# Tuning a nanobody against a YraN family protein

The target is a YraN family protein from a Phycisphaerae bacterium.

Target sequence: MLLQSLFSGTNNSRSTTAKRIGNFGEQFASKYLNRAGWAIISRNLHFGHDELDILALDPSRKNLVIIEVRTTASGGAPERTVTHKKRRALSRIARALKSEAQQHNCRLRVDIITIRIVANTHEIRHFKAVAVV

Starting nanobody, numbered sequentially along the chain: QVQLVETGGGLVQAGGSLRLSCAASGNISSIFLMGWYRQAPGKQRELVAAIFSRGIKIYADSVQGRFTISRDNAKNAVYLQMNSLTPEDTAVYFCNALARGRSGPGPLGMYWGQGTQVTVSS

This is the structural model for those sequences.
């Protein structure tokens, strides 16, 4: 997929371009997870006022995983963009789901997937078991 | 080994309501999650609503406030009350469950019903 078209639309909105980059990032993350044997339960979930990007079972089916997806097209390090506020939101969601997971012999885990878009390519990194609780 | 049987689909006028039901049967030791997905022609299957065994509910944005999911753990059943229906809700609705069979501590299996058609006419 050629990603240069993401950056050529300049008419009226940085937010439109940023939204397109985020949507492509989540698509790349979902394809990565599917190819790796994950079972995606849902994307873009709401827990009260908190949002999570992906809820999934890992390939072993022993981990219920909350996955935050971070995307950048600027060449920065997207893993460094997860703020204290976002970490606390992920922790709240994890606490809400903990008893559900434990009741069914699943562990609750939080992962971060970062996607760096560089020219016509992208780089995916998967940070497993990130400490947010 | 686990079967999901859906009922309650059909044709309804816009603004109307339907209630979908799904029961899981077979050799089941536990059901972690039950829910509903839908697929309209030419679109990918998407989550509509799901409910965990202890009652936590999740909904797609497009149905929030109009649809209500509920679960009867004793019957291994899940229900979707669909109110204020619009033509955009027209799709095949699939019951889904993440469940374990009784043959030990194996991984959760993902099971699907055959689907039930919901058609909302204007």
């Amino acid at each position: 997929m050629l990603l240069q078209s993401l950056f050529s639309g300049t008419n009226n909105s940085r937010s439109t371009t940023a939204k397109r980059i985020g949507n492509f990032g989540e698509q790349f993350a979902s394809k990565y997870l599917n190819r790796a044997g994950w079972a995606i339960i849902s994307r873009n979930l709401h827990f009260g006022h908190d949002e999570l990007d992906i809820l999934a079972l890992d390939p072993s089916r022993k981990n219920l995983v909350i996955i935050e997806v971070r995307t950048t097209a600027s060449g920065g390090a997207p893993e460094r963009t997860v703020t204290h506020k976002k970490r606390r939101a992920l922790s709240r969601i994890a606490r809400a789901l903990k008893s559900e997971a434990q009741q069914h012999n699943c562990r609750l885990r939080v992962d971060i997937i970062t996607i760096r878009i560089v020219a016509n390519t992208h780089e995916i990194r998967h940070f497993k078991a990130v400490a947010v609780v | 080994q686990v079967q999901l049987v859906e009922t309650g689909g059909g044709l309804v006028q816009a603004g109307g309501s339907l209630r979908l039901s799904c029961a899981a049967s077979g050799n089941i030791s536990s059901i972690f999650l039950m829910g509903w997905y839908r697929q309209a022609p030419g679109k990918q299957r998407e989550l509509v609503a799901a409910i965990f065994s202890r009652g936590i509910k999740i909904y797609a944005d497009s149905v929030q406030g109009r649809f209500t999911i509920s679960r009867d753990n004793a019957k291994n059943a899940v229900y979707l009350q669909m109110n204020s229906l619009t033509p955009e809700d027209t799709a095949v609705y699939f019951c889904n469950a993440l469940a374990r069979g009784r043959s030990g501590p194996g991984p959760l299996g993902m099971y699907w019903g055959q689907g039930t058609q919901v058609t909302v006419s204007s």

All structures and binding effects described here come from computer prediction, not from experiment.

## 1. Positions 32 and 52

The first design swaps the nanobody's phenylalanine 32 to serine in CDR1 and phenylalanine 52 to tyrosine in CDR2. It is predicted to weaken binding greatly. In the parent, Phe32 rests against target Leu64, Glu100, Ala101 and His104, and Phe52 against Leu97 and Glu100. Both swaps add polarity to a largely nonpolar patch, but the model finds no reliable pose, so neither can be singled out.

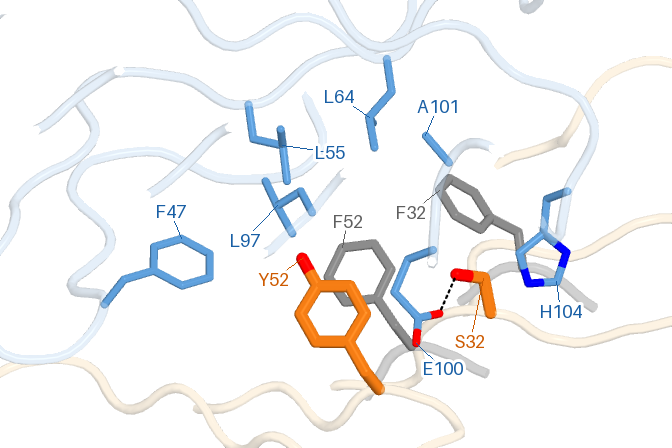
Phenylalanine 32 to serine and phenylalanine 52 to tyrosine near target Leu64, Leu97 and His104, with old side chains gray, new ones orange and target residues blue. Throughout, dashed lines are the polar contacts of just the one model drawn; some don't hold up in repeat predictions, and the text doesn't count them.

## 2. Position 32

Swapping phenylalanine 32 to glutamine alone is predicted to weaken binding. Of the ring's four target partners, glutamine keeps only His104, and CDR2 loses contacts with target Ser99 and Glu100. A polar amide probably suits this patch poorly, and the starting design remains the parent.

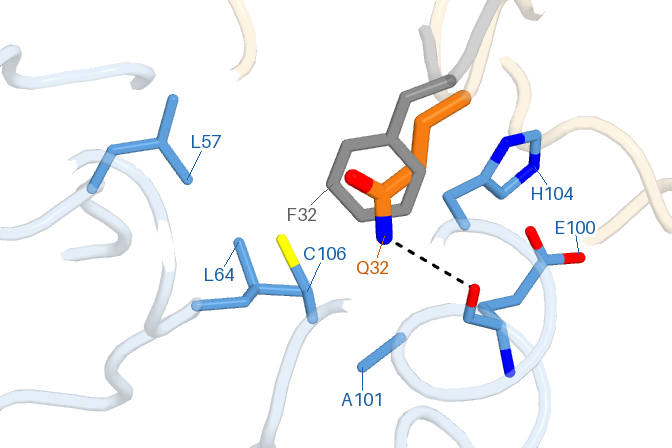
Phenylalanine 32 to glutamine, with target Leu64, Glu100, Ala101 and His104.

## 3. Position 56

Isoleucine 56 to valine, in CDR2, leaves predicted binding about unchanged. The shorter side chain loses target Ala96 and Leu97 but keeps Phe47 and Glu100, and a backbone hydrogen bond to Glu100 appears. These changes may cancel out. The swap is not kept.

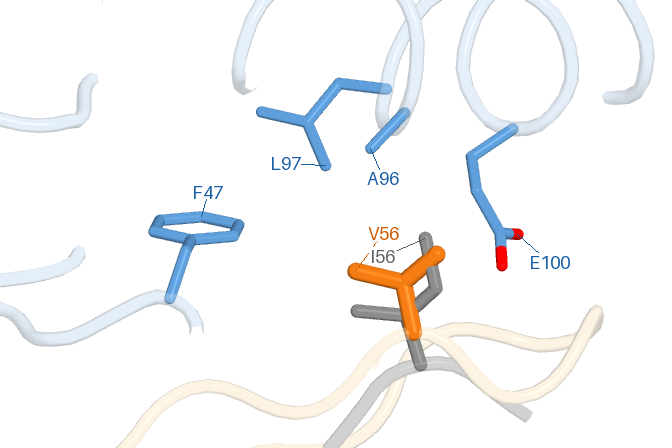
Isoleucine 56 to valine, with target Phe47, Ala96, Leu97 and Glu100.

## 4. Position 54

Arginine 54 to leucine, also in CDR2, is predicted to strengthen binding. Both residues lie against Ser99, Glu100 and Gln103 on a target helix and make a backbone hydrogen bond to Glu100, and the binder's Ile56 now adds another. Arginine formed no salt bridge, so leucine may supply the same packing with less flexibility and no charge to desolvate. This design becomes the parent.

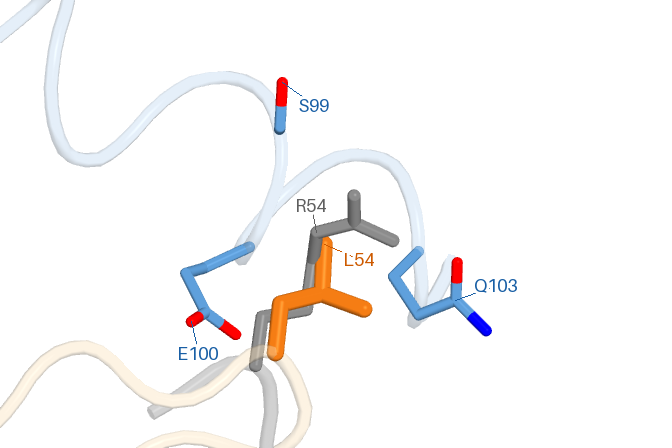
Arginine 54 to leucine, with target Ser99, Glu100 and Gln103.

## 5. Positions 32 and 106

Together, phenylalanine 32 to leucine and glycine 106 to aspartate are predicted to strengthen binding. Leucine keeps target Glu100 and His104 while giving up Leu64 and Ala101. Position 106, in CDR3, has no lasting target contact before or after. New hydrogen bonds join binder Ser30 to target His104 and binder Arg100 to the backbone of target Asn105. The loops may settle better, though either swap could be responsible. Both carry forward.

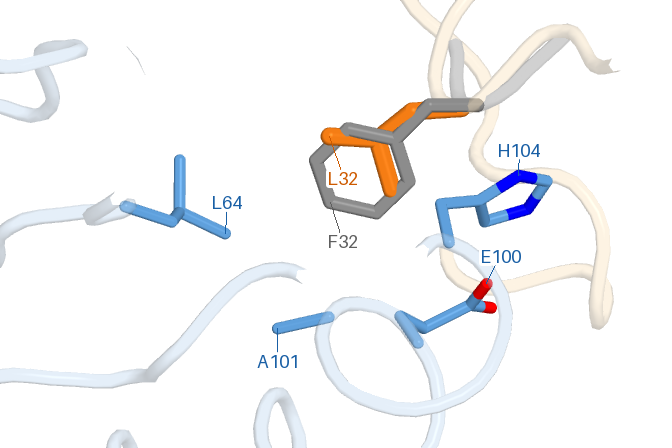
Phenylalanine 32 to leucine, with target Leu64, Glu100, Ala101 and His104.

## 6. Positions 58 and 98

With isoleucine 58 to leucine in CDR2 and leucine 98 to isoleucine in CDR3, the design is predicted to bind more strongly. Position 58 still meets target Leu45 and Phe47, and position 98 still meets Ile41 and Leu57. The contacts do not explain the gain, although altered branching could fit these hydrophobic strands better. Both swaps join the parent.

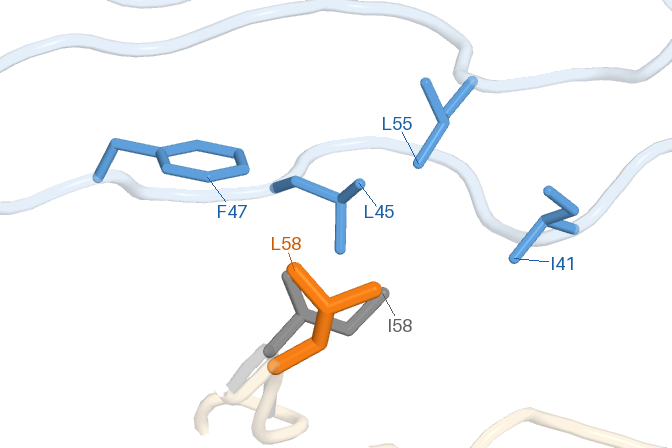
Isoleucine 58 to leucine, with target Leu45 and Phe47.

## 7. Positions 56 and 108

Pairing isoleucine 56 to valine with leucine 108 to alanine is predicted to weaken binding. Valine trades target Ala96 for Phe47. In CDR3, Leu108 sits against target Leu57 and Cys106, whereas alanine only grazes Leu57 and Arg61. Since valine was neutral in an earlier parent, lost packing at 108 is the likelier cause. The parent stays.

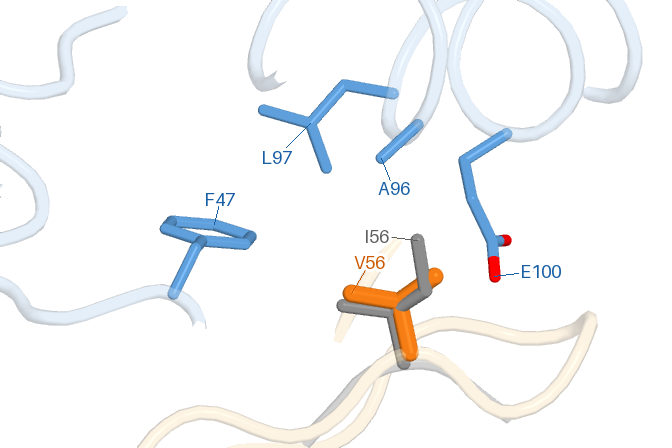
Isoleucine 56 to valine, with target Phe47, Ala96, Leu97 and Glu100.

## 8. Positions 55 and 98

This design swaps glycine 55 to leucine in CDR2 and isoleucine 98 to phenylalanine. Predicted binding weakens, and both are dropped. Position 55 keeps its backbone hydrogen bond to target Glu100, and position 98 keeps Ile41 and Leu57. However, binder Ser30, Leu54 and Met110 lose packing against target His104, Gln103 and Ala39, respectively. Added bulk at either site may displace the loops.

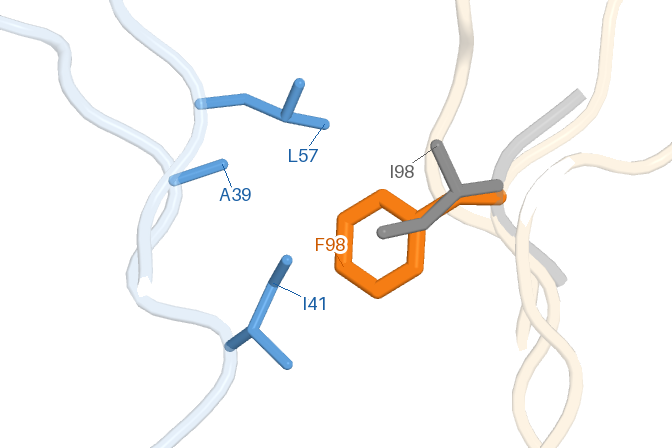
Isoleucine 98 to phenylalanine, with target Ala39, Ile41 and Leu57.

## 9. Positions 31 and 52

Isoleucine 31 to leucine, in CDR1, with phenylalanine 52 to histidine is predicted to weaken binding sharply. No dependable pose emerges, and the parent stands. Ile31 only brushes target His104, while Phe52 nestles among Leu64, Leu97 and Glu100. A more polar ring at 52 is the likelier culprit, echoing the first design, though neither isolates it.

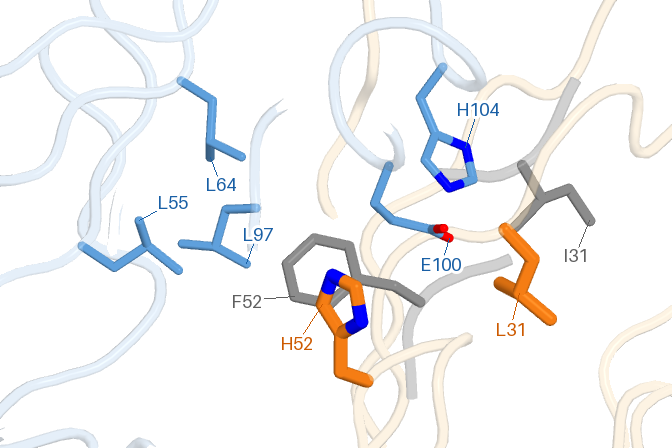
Phenylalanine 52 to histidine and isoleucine 31 to leucine, with target Leu64, Leu97, Glu100 and His104.

## 10. Positions 56 and 58

Weaker binding is predicted for isoleucine 56 to methionine with leucine 58 to proline. Methionine keeps target Ala96 and Leu97 and adds Phe47, but loses both packing and the backbone hydrogen bond with Glu100. Proline still meets target Leu45 and Phe47, yet it lacks a backbone NH and may distort the binder's strand. Binder Asp61 also loses its hydrogen bond to target His46. Neither swap is kept.

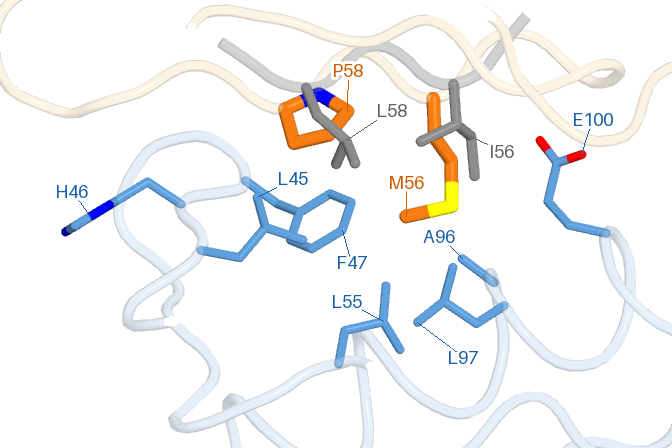
Isoleucine 56 to methionine and leucine 58 to proline, with target Leu45, Phe47, Leu97 and Glu100.

## 11. Positions 32 and 58

Leucine 32 to tryptophan, alongside leucine 58 to serine, is predicted to weaken binding. Tryptophan leaves target Glu100, keeps His104 and reaches Ile41, Leu57, Leu64 and Cys106. Serine keeps target Leu45 but trades Phe47 for a hydrogen bond to the His46 backbone. The pose shifts, and binder Ser30 and Leu33 lose their hold on target His104 and Ile41. New contacts need not mean a better fit, and the parent is retained.

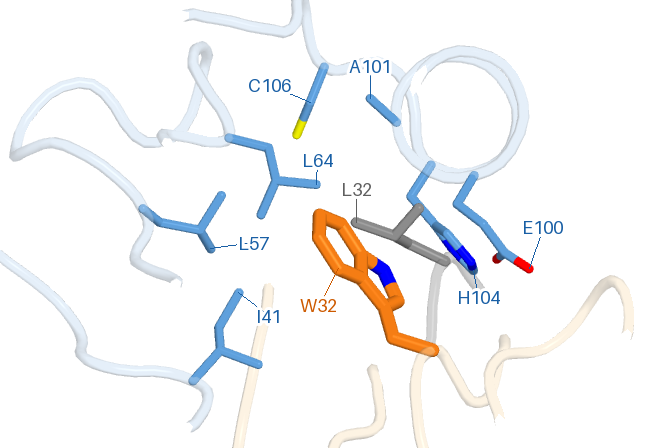
Leucine 32 to tryptophan, with target Ile41, Leu57, Leu64, His104 and Cys106.

## 12. Positions 58 and 108

Combining leucine 58 to proline with leucine 108 to methionine is predicted to weaken binding markedly. Proline again keeps target Leu45 and Phe47, but binder Ile56 loses its contact with target Leu97 and its hydrogen bond to Glu100. Methionine keeps target Cys106 while moving from Leu57 to His104. Both CDR2 and CDR3 may be unsettled, and the design is set aside.

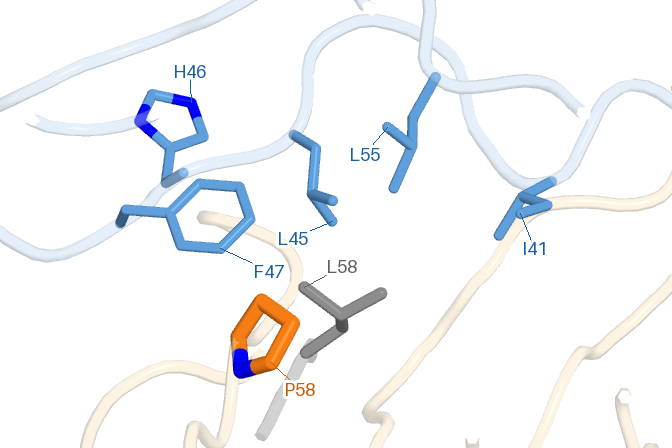
Leucine 58 to proline, with target Leu45, His46 and Phe47.

## 13. Positions 32 and 55

Here leucine 32 to phenylalanine accompanies glycine 55 to leucine, and the pair is predicted to weaken binding. Phenylalanine regains target Leu64 and Ala101, while binder Phe52 loses Leu64, suggesting that the rings compete for space. Leu55 again offers only the backbone hydrogen bond to target Glu100. Either swap could matter, and neither carries forward.

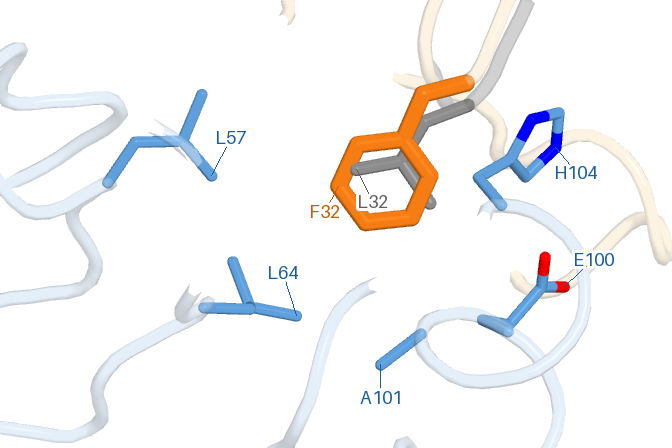
Leucine 32 to phenylalanine, with target Leu64, Glu100, Ala101 and His104.

## 14. Positions 53 and 55

For serine 53 to isoleucine with glycine 55 to alanine, both in CDR2, the model predicts much weaker binding. The backbone hydrogen bonds to target Glu100 survive at both positions. Serine's side chain, however, also bonds to Glu100 and His104, while isoleucine merely leans on Gln103. Losing the hydroxyl is a plausible cause, though alanine may contribute. The parent is unchanged.

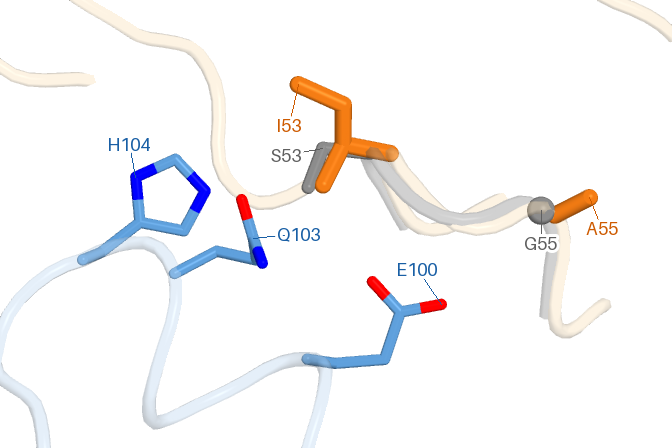
Serine 53 to isoleucine and glycine 55 to alanine, with target Glu100, Gln103 and His104.

## 15. Positions 31 and 107

Isoleucine 31 to serine with proline 107 to glutamate makes little difference to predicted binding. Position 31 still only skims target His104, which loses binder Ser30 but gains packing from Ser53. In CDR3, glutamate lies against target Arg61 as proline did, forming no salt bridge despite the opposite charges. Both sites seem tolerant, and the parent stays.

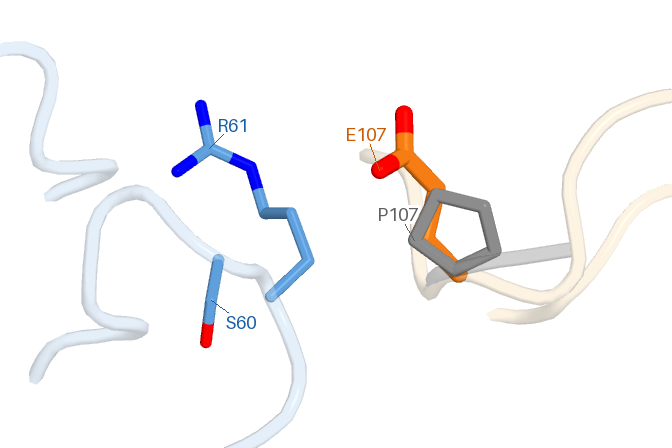
Proline 107 to glutamate, with target Ser60 and Arg61.

## 16. Position 53

On its own, serine 53 to leucine is predicted to weaken binding greatly. Like isoleucine, leucine keeps the backbone bond to target Glu100 and touches Gln103, but cannot make the side-chain hydrogen bonds to Glu100 and His104. This single swap supports the need for a small polar residue here, and Ser53 is retained.

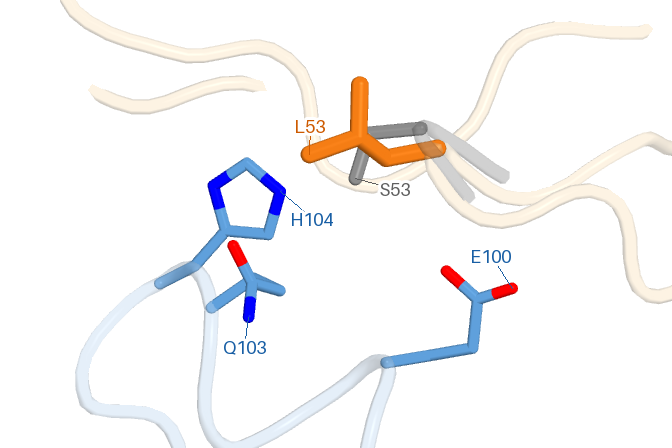
Serine 53 to leucine, with target Glu100, Gln103 and His104.

## 17. Positions 54 and 58

Leucine 54 to phenylalanine with leucine 58 to proline is predicted to weaken binding severely. The ring touches target Leu97 and Glu100 but loses Ser99, Gln103 and the backbone hydrogen bond. Proline keeps target Leu45 and loses Phe47. CDR2 appears to sit differently, though the blame cannot be divided. The parent stands.

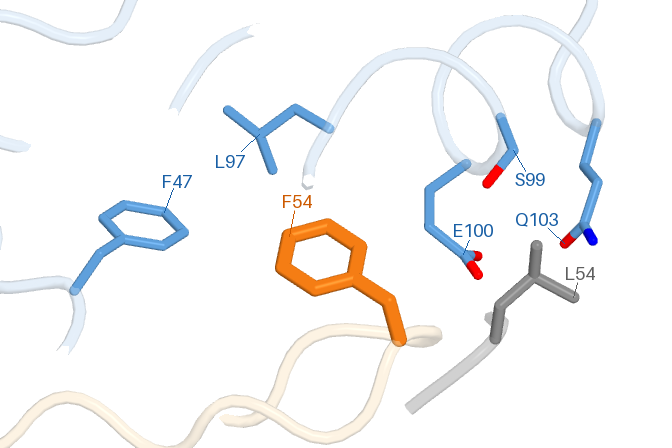
Leucine 54 to phenylalanine, with target Leu97, Ser99, Glu100 and Gln103.

## The final design

Design 6 is the best overall, with a confidently modelled interface and far stronger predicted binding than the start. It carries phenylalanine 32 to leucine, arginine 54 to leucine, isoleucine 58 to leucine, leucine 98 to isoleucine and glycine 106 to aspartate.

Final sequence: QVQLVETGGGLVQAGGSLRLSCAASGNISSILLMGWYRQAPGKQRELVAAIFSLGIKLYADSVQGRFTISRDNAKNAVYLQMNSLTPEDTAVYFCNAIARGRSGPDPLGMYWGQGTQVTVSS

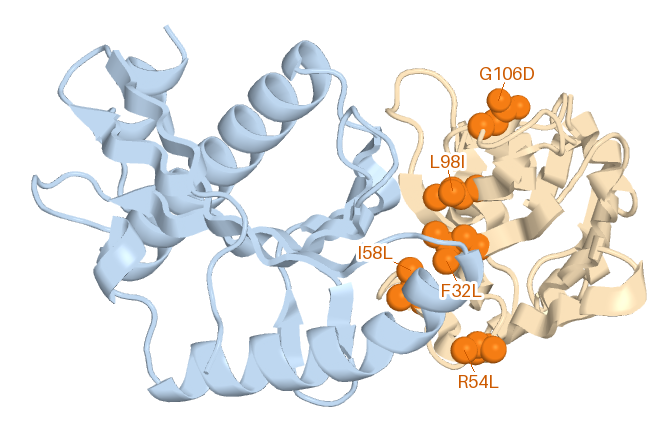
The final complex, with the target pale blue, the binder pale orange and side chains that differ from the start as orange spheres.

## What this target wants

The predictions favor a binder that grips the target helix around Glu100 and His104. The binder's Ser53 supplies side-chain hydrogen bonds, while the backbone of residues 53 to 56 bonds to Glu100. Around them, the preferred side chains are nonpolar: leucine at 32 and 54, phenylalanine at 52, and isoleucine or valine at 56.

The target's hydrophobic strands appear to suit medium aliphatic residues, with binder Leu58 against Leu45 and Phe47, Ile98 against Ile41 and Leu57, and Leu108 against Leu57. Binder positions 31 and 107 look more forgiving.

Single swaps argue against glutamine at 32 and leucine at 53. Paired swaps give less certain warnings against polar rings at 52, any replacement for Gly55, proline or serine at 58, large aromatics at 32, 54 or 98, and alanine or methionine at 108. Throughout, the predictions favor modest nonpolar side chains that leave the hydrogen bonds to the target helix intact.